Tuning an antibody against archaeal Rpo10

The target, archaeal DNA-directed RNA polymerase subunit Rpo10: MMIPVRCFSCGRVIASDYIAFVNRINLIRETENREPTPEEIKKIFDDLGVKRYCCRRMILSHVDLMDDVMPFD

The starting antibody Fv: VH: DVQLQESGPSLVKPSQTLSLTCSVTGDKIPSKNYSWIRKFPGNRLEYMGYVDKSGKRYYNPSLKSRISITRDTSKNQYYLDLNSVTTEDTATYYCANRPLAYWGQGTLVTVSA VL: DIVLTQSPATLSVTPGNSVSLSCRASQSVTSVVHWYQQKSHESPRLLIKYADEQESGIPSRFSGSGSGTDFTLSINSVETEDFGMYFCQQSMSKPQTFGGGTKLEIK

A model of the two together, with the target as the first chain:
Amino acid sequence: MMIPVRCFSCGRVIASDYIAFVNRINLIRETENREPTPEEIKKIFDDLGVKRYCCRRMILSHVDLMDDVMPFD
Amino acid sequence: DVQLQESGPSLVKPSQTLSLTCSVTGDKIPSKNYSWIRKFPGNRLEYMGYVDKSGKRYYNPSLKSRISITRDTSKNQYYLDLNSVTTEDTATYYCANRPLAYWGQGTLVTVSA
Amino acid sequence: DIVLTQSPATLSVTPGNSVSLSCRASQSVTSVVHWYQQKSHESPRLLIKYADEQESGIPSRFSGSGSGTDFTLSINSVETEDFGMYFCQQSMSKPQTFGGGTKLEIK
Repeated sequence: MMIPVRCFSCGRVIASDYIAFVNRINLIRETENREPTPEEIKKIFDDLGVKRYCCRRMILSHVDLMDDVMPFD
Repeated sequence: DVQLQESGPSLVKPSQTLSLTCSVTGDKIPSKNYSWIRKFPGNRLEYMGYVDKSGKRYYNPSLKSRISITRDTSKNQYYLDLNSVTTEDTATYYCANRPLAYWGQGTLVTVSA
Repeated sequence: DIVLTQSPATLSVTPGNSVSLSCRASQSVTSVVHWYQQKSHESPRLLIKYADEQESGIPSRFSGSGSGTDFTLSINSVETEDFGMYFCQQSMSKPQTFGGGTKLEIK
């Protein structure tokens, strides 16, 4: 499944951010043997400099996560 | 909590194979990544490799042709084999799991004629 | 390989004072840096994971910060039990690598 190169709303280049995000999520899954928490997901986005909701939502919609770990506010 | 214990010979001759066992005990949902790390004289740490829950292995390229890490899940044991050792392989060897949160006590292996 | 440079090599401190230990990566590791304490004749003990996440059971006087290439372990009000070696480790890129360590000793 391919994520678009750019965010549909703001035009930010997000394809490489998505790859880095998935790598960080998988690192947590492999080392902690659990799904990441909403706080960990937020930290990964902050680390990558992905701040806008539109970019975060687009990345998250391409990642298979449990609903109870999705960051909602 | 999880406990890890390294065992094996403390003295190995050059050109032989160093073989160590990590025995894992304790209750819990186990981490599936088991790593080997060694500490040289002079406090230098080297990450040697791991085996994960699916049996996937990773070896540090500096050791690639000499190292093998295997597991026996029925015994909760994890194994390190290091071939063709030299005196430069003298170190304290540790097994560990999770993001290196649980370490064994370590075992000193001396490589000497 | 990503080189982690820890400074200072030795840090002398009077108990009760606060200290900061530095770890610099040769390239970005995002925040995938972990901190360990190793006292004489003991195994390493994980203190901080992912730059700033305190491991369960670790005293609150230990904290971490940083992202990218520059990382800091802070110890607020050092106690006598804190003396020993401190190592940083990155696990963002394989091979995982360790810093050379900082020895924390009594002044």

The site is mostly helical and rich in charge. Its helices supply Arg24, Leu27, Ile28, Glu30, Thr31, Glu32, Glu40, Lys43, Asp47 and Leu48, while Asn33 and Arg34 lie in a loop. Antibody residues are marked VH or VL and numbered sequentially along each chain; unmarked residues belong to the target.

Nothing here is measured: structures and binding effects are all computational predictions. Each variant is built on, and compared with, the best design so far, called the parent.

1. Q: VH Ile29 has no lasting target contact, VL Thr30 hydrogen-bonds to Arg24, and VL Glu53 forms a salt bridge with Lys43 near the like-charged Glu40. Would VH Ile29Leu/VL Thr30Gln/VL Glu53Met leave binding unaffected? A: No, predicted binding rises, and this becomes the parent. VL Gln30 keeps the Arg24 bond, VL Met53 rests against Glu39, Glu40 and Lys43, and VH Leu29 stays clear of the target. VL Tyr50 trades hydrogen bonds with Thr31 and the Lys43 backbone for one with Glu32. These mixed changes don't reveal which substitution helps.

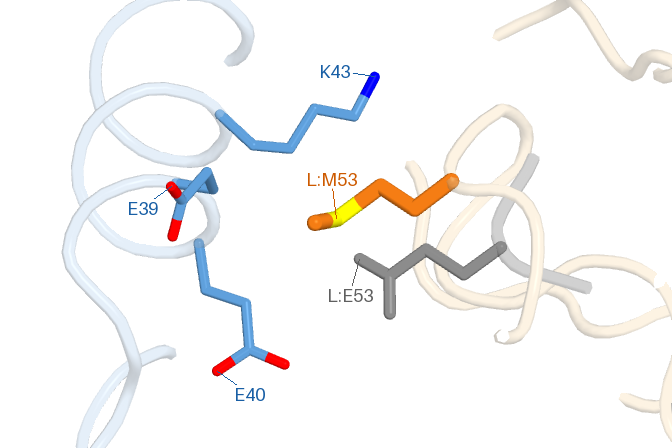
VL Glu53Met beside Glu39, Glu40 and Lys43, with the old side chain gray, the new one orange and target residues blue. Only one of the repeated predictions is pictured each time, with dashes for its possible hydrogen bonds; a bond that most other predictions lack is treated as absent in the text.

2. Q: VH Lys32 grazes Asn33, framework residue VL Lys49 lies near the like-charged Arg34, and VL Tyr50 bonds to Glu32. How does VH Lys32His/VL Lys49His/VL Tyr50Val affect the bound state? A: It is predicted to be strongly destabilised, with no reliable pose. Valine lacks tyrosine's reach and hydroxyl, a possible cause, though the histidines may contribute.

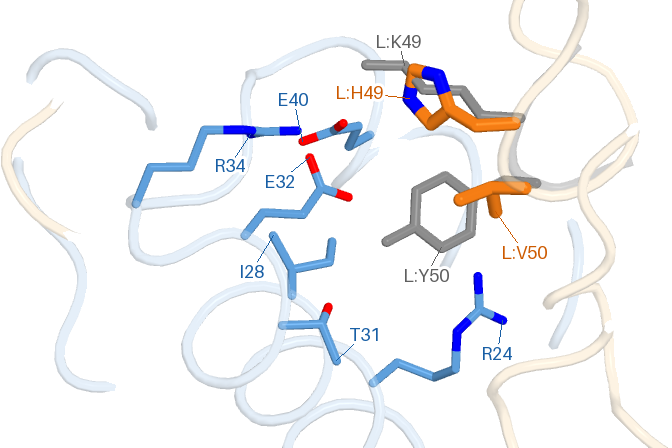
VL Tyr50Val and VL Lys49His near Ile28, Glu32 and Arg34, overlaid on the parent's pose.

3. Q: VH Tyr50, VL Ser31 and VL Tyr50 hydrogen-bond to Glu30, Asp47 and Glu32, respectively. Does VH Tyr50Phe/VL Ser31Thr/VL Tyr50Val hold on as well as the parent? A: No, its predicted hold is far weaker, and no convincing pose emerges. Both tyrosine hydroxyls are gone, but the recurrence of VL Tyr50Val makes it the leading suspect.

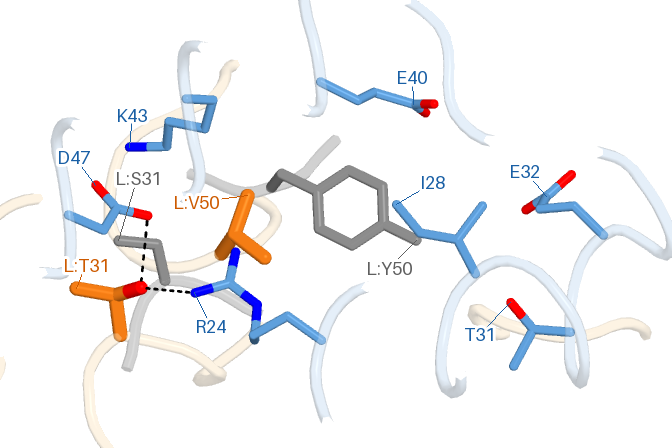
VL Tyr50Val and VL Ser31Thr with Ile28, Glu32, Lys43 and Asp47.

4. Q: VH Lys32 brushes Asn33, VL Gln30 bonds to Arg24, and VL Lys94 pairs with Glu30. What does VH Lys32Phe/VL Gln30Glu/VL Lys94Arg do to affinity? A: Predicted affinity hardly moves, so the parent stays. VL Glu30 gains a salt bridge with Arg24, while VL Arg94 only skims Glu30, so the two may cancel. VH Phe32 remains peripheral, and VH Asn33 adds a bond to the Thr31 backbone.

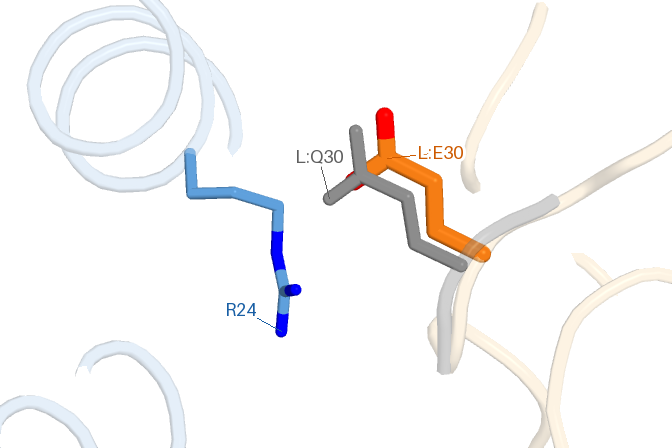
VL Gln30Glu beside Arg24.

5. Q: VH Tyr50 hydrogen-bonds to Glu30, and VH Arg98 now only grazes Thr31 and Glu32. What happens to binding with VH Tyr50His/VH Arg98Ile? A: It is expected to stay put, and the parent is kept. VH His50 lightly touches Thr31, and VH Ile98 makes the same faint contacts as before. Neither original side chain seems essential in this parent.

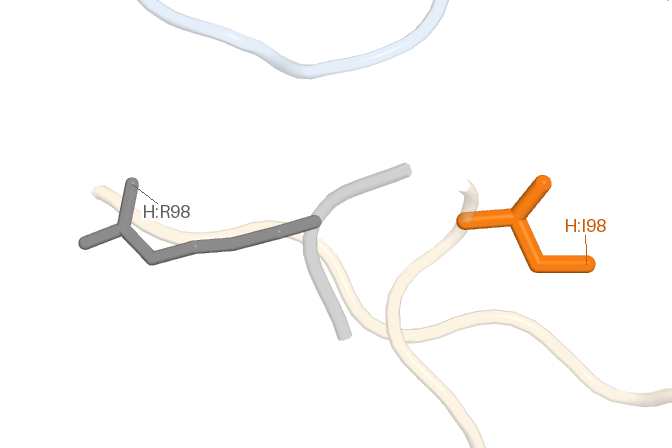
VH Arg98Ile, with the parent overlaid on the new pose and no target residue close enough to draw.

6. Q: In CDR-L2, VL Tyr50 bonds to Glu32 and VL Met53 lies against Glu39, Glu40 and Lys43. Is it true that VL Tyr50Trp/VL Met53Tyr leaves binding unchanged? A: No, predicted binding drops sharply, without a dependable pose. Two bulkier side chains may crowd this loop against the target.

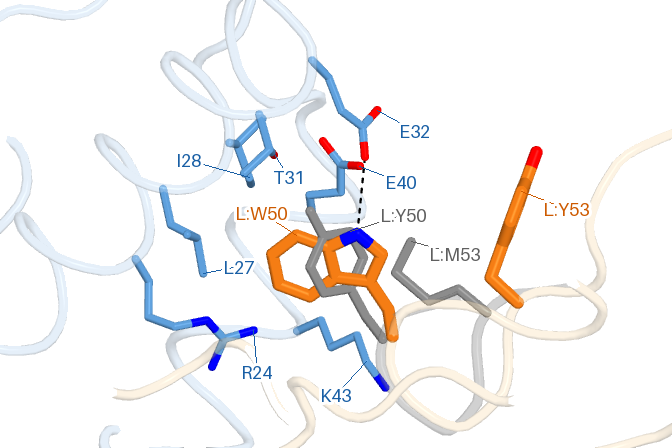
VL Tyr50Trp and VL Met53Tyr with Ile28, Glu32, Glu40 and Lys43.

7. Q: VH Lys53 skims Asn33, VL Gln30 bonds to Arg24, and VL Tyr50 to Glu32. How would you characterise the impact of VH Lys53Arg/VL Gln30Leu/VL Tyr50Phe? A: The modelled complex is greatly destabilised, and its pose is uncertain. Neither leucine nor phenylalanine can make side-chain hydrogen bonds, so either lost polar group could be responsible.

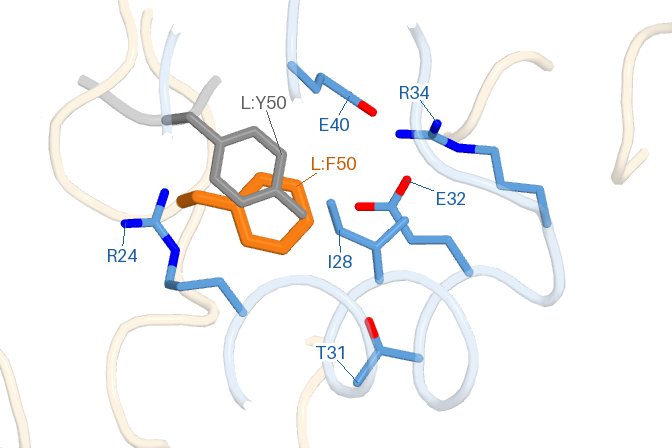
VL Tyr50Phe with Arg24, Ile28, Glu32 and Glu40.

8. Q: In the CDR3 loops, VH Pro99 presses on Glu32, VL Ser91 grazes Leu27, and VL Gln96 has no regular contact. Does VH Pro99Ala/VL Ser91Ala/VL Gln96Arg hold on as well? A: Yes, and it is predicted to do better, becoming the parent. The new side chains touch only lightly: VH Ala99 at Thr31 and Glu32, VL Ala91 at Leu27, VL Arg96 at Thr31. VL Tyr50 loses its Glu32 bond, but VH Asn33 gains one to Asn33, and VH Arg98 one to the Glu30 backbone. The benefit may come indirectly, from the loops settling differently.

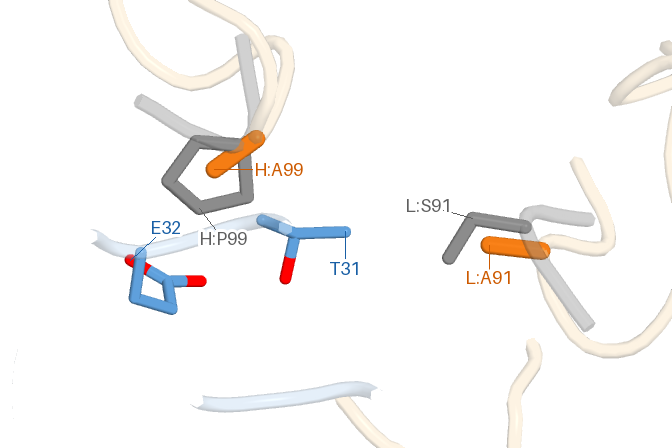
VH Pro99Ala and VL Ser91Ala with Thr31 and Glu32.

9. Q: Neither VH Lys32 nor VH Ala101 consistently touches the target in this parent. What does VH Lys32Asp/VH Ala101Asp do to affinity? A: It reduces predicted affinity. VH Asp32 brushes Asn33, and VH Asp101 brings negative charge near Glu32. VH Asn33 loses its bond to the Glu30 backbone, although VH Ala99 and VL Tyr50 engage Glu32 more closely. Repulsion is a plausible cause.

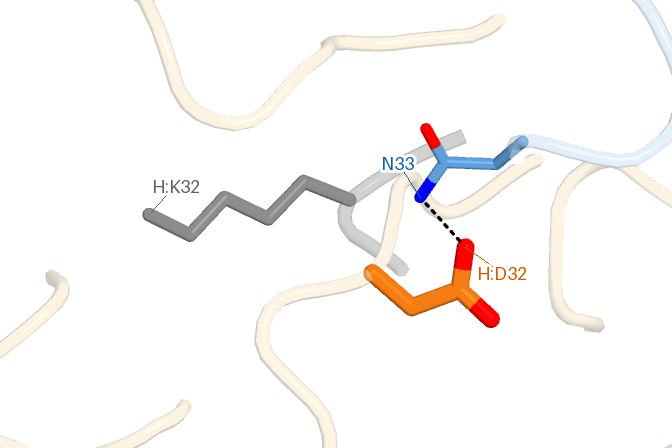
VH Lys32Asp beside Asn33.

10. Q: VH Pro30, VH Asp52 and VL Lys94 all lack persistent contacts here. What happens to binding with VH Pro30Ala/VH Asp52Asn/VL Lys94Arg? A: It likely goes down, by the prediction. VH Ala30 stays clear, VH Asn52 skims Glu30, and VL Arg94 reaches Phe72 and Asp73. The hydrogen bonds gained in variant 8 disappear, perhaps because the VH loops are disturbed.

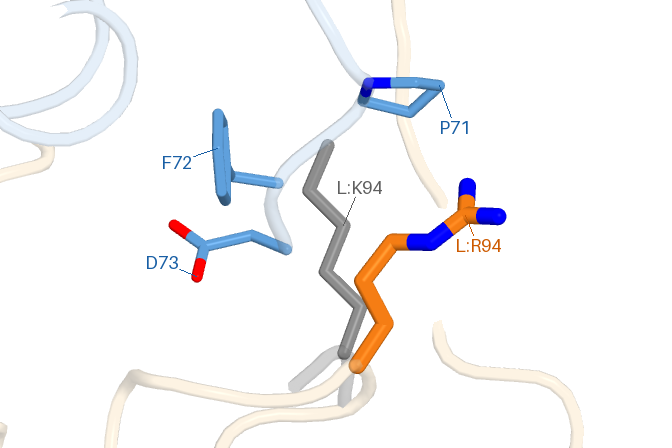
VL Lys94Arg with Pro71, Phe72 and Asp73.

11. Q: The VH Ser31 backbone bonds to Asn33, VH Ala99 grazes Thr31 and Glu32, and VL Tyr50 sits loosely among Arg24, Ile28, Glu32, Glu40 and Lys43. Would VH Ser31Gly/VH Ala99Phe/VL Tyr50Asp leave binding unaffected? A: No, computed binding falls steeply, and no pose is trustworthy. Aspartate probably suits a spot near two glutamates poorly, and phenylalanine may be too large for alanine's place.

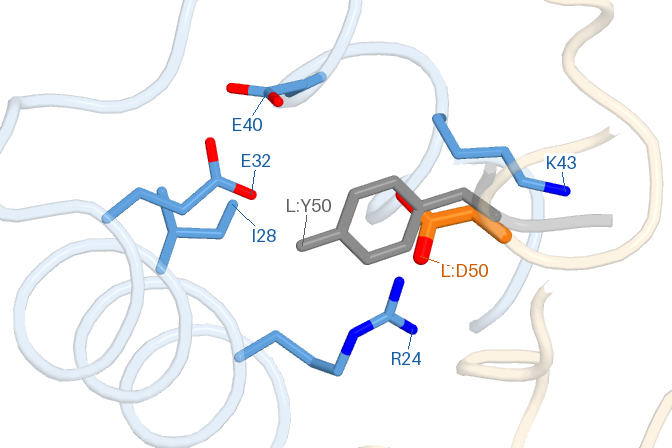
VL Tyr50Asp with Arg24, Ile28, Glu32, Glu40 and Lys43.

12. Q: VH Arg98 bonds to the Glu30 backbone and leans on Thr31, while VH Ala99 and VL Tyr50 make the light contacts just described. How does VH Arg98Ser/VH Ala99Asp/VL Tyr50Trp affect the bound state? A: It is heavily destabilised in the model, and the pose shifts. VH Ser98 makes little contact, VH Asp99 pairs with Arg34, and VL Trp50 lies on Ile28 and Glu32 while bonding to Glu40. Yet CDR-H1 loses its bonds to Glu30 and Asn33. The new contacts apparently cannot make up for the original fit.

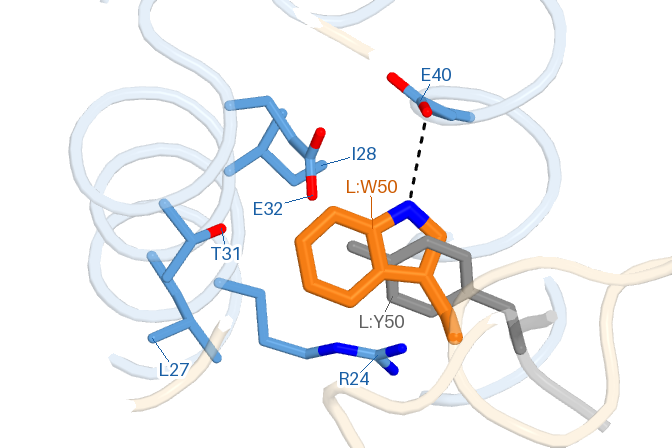
VL Tyr50Trp with Ile28, Glu32 and Glu40.

13. Q: VH Asp52 and VH Ala101 make no lasting contacts. Does VH Asp52Asn/VH Ala101Asp hold on as well as the parent? A: No, it is predicted to hold less well. VH Asn52 stays clear, and VH Asp101 again approaches Glu32. VL Lys49 gains a salt bridge with Glu32, but CDR-H1 loses its bonds to Asn33. Repulsion fits again, though both substitutions have appeared in earlier setbacks.

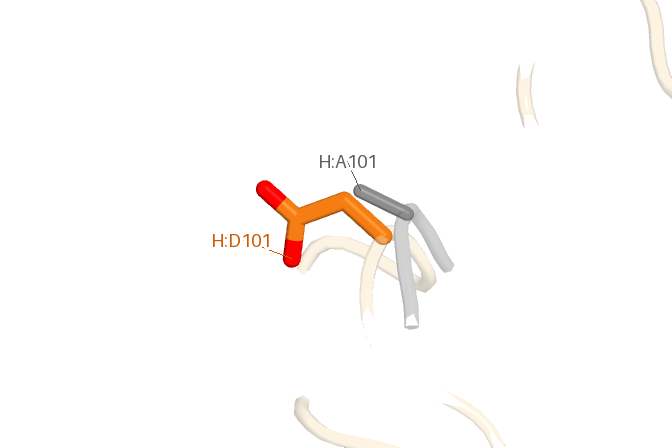
VH Ala101Asp, with no target residue close enough to draw.

14. Q: VH Asn33 bonds to Asn33 and the Glu30 backbone, VH Arg98 also bonds to that backbone, and VL Val32 nestles against Arg24 and Leu27. What does VH Asn33Leu/VH Arg98Trp/VL Val32Asp do to affinity? A: Predicted affinity plunges, leaving no credible pose. Burying a charge against Leu27 is probably costly, and the large tryptophan may add crowding.

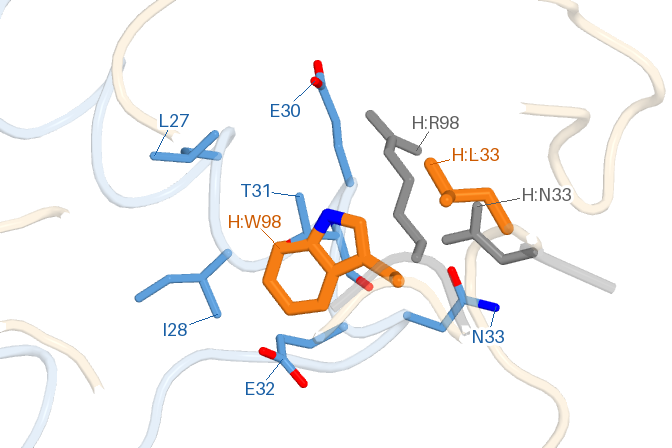
VH Arg98Trp and VH Asn33Leu near Glu30, Thr31 and Asn33, overlaid on the parent's pose.

15. Q: VH Asn33 bonds to Asn33 and the Glu30 backbone, and VL Met53 rests on Glu39, Glu40 and Lys43. What happens to binding with VH Asn33Val/VL Met53Glu? A: It is predicted to go up, giving a new parent. VH Val33 makes no steady contact, and VH Ser31 and VH Arg98 lose their hydrogen bonds. Meanwhile the restored VL Glu53 pairs with Lys43 despite nearby Glu40, VL Gln30 packs against Arg24 and Asp47, and VL Ser31 against Lys43. A snugger VL fit may outweigh the VH losses.

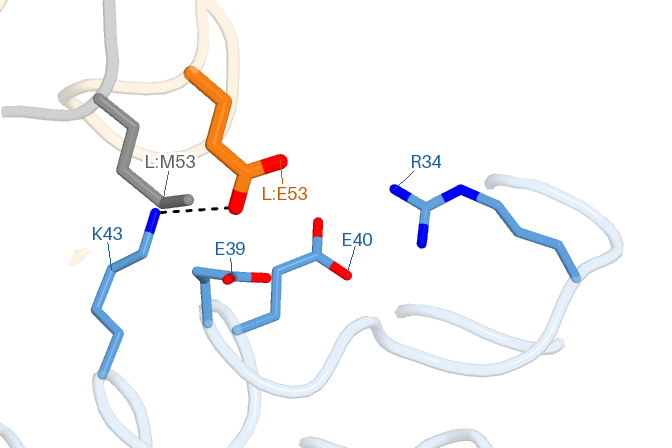
VL Met53Glu with Arg34, Glu39, Glu40 and Lys43.

Variant 15 is the best overall, carrying VH Ile29Leu/Asn33Val/Pro99Ala and VL Thr30Gln/Ser91Ala/Gln96Arg. It is predicted to bind far better than the start, with moderate confidence in its interface.

Its sequence: VH: DVQLQESGPSLVKPSQTLSLTCSVTGDKLPSKVYSWIRKFPGNRLEYMGYVDKSGKRYYNPSLKSRISITRDTSKNQYYLDLNSVTTEDTATYYCANRALAYWGQGTLVTVSA VL: DIVLTQSPATLSVTPGNSVSLSCRASQSVQSVVHWYQQKSHESPRLLIKYADEQESGIPSRFSGSGSGTDFTLSINSVETEDFGMYFCQQAMSKPRTFGGGTKLEIK

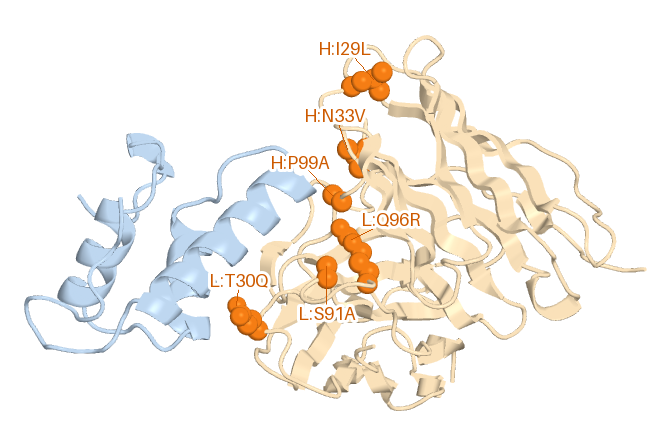
The final complex, with the target pale blue, the binder pale orange and side chains that differ from the start as orange spheres.

So what does Rpo10 want? The predictions favor an interface carried mainly by VL. Keep tyrosine at VL 50, where it packs against Ile28 and hydrogen-bonds to Glu32: every variant replacing it fares far worse, although none changes it alone. They also favor a polar partner for Arg24 at VL 30, serine at VL 31 for Asp47, and a compact hydrophobic residue at VL 32 against Arg24 and Leu27. VL Met92 also covers Arg24, VL Lys49 pairs with Glu32, and VL Asp52 and VL Glu53 meet Lys43, though methionine also serves at VL 53.

VH contributes less, through the VH Pro30 backbone at Asn33 and a small VH Ala99 at Thr31. The predictions argue against acid at VH 101 or VL 32, against VH Asp52Asn, and against bulkier residues in CDR-L2, though each was tried only alongside other substitutions.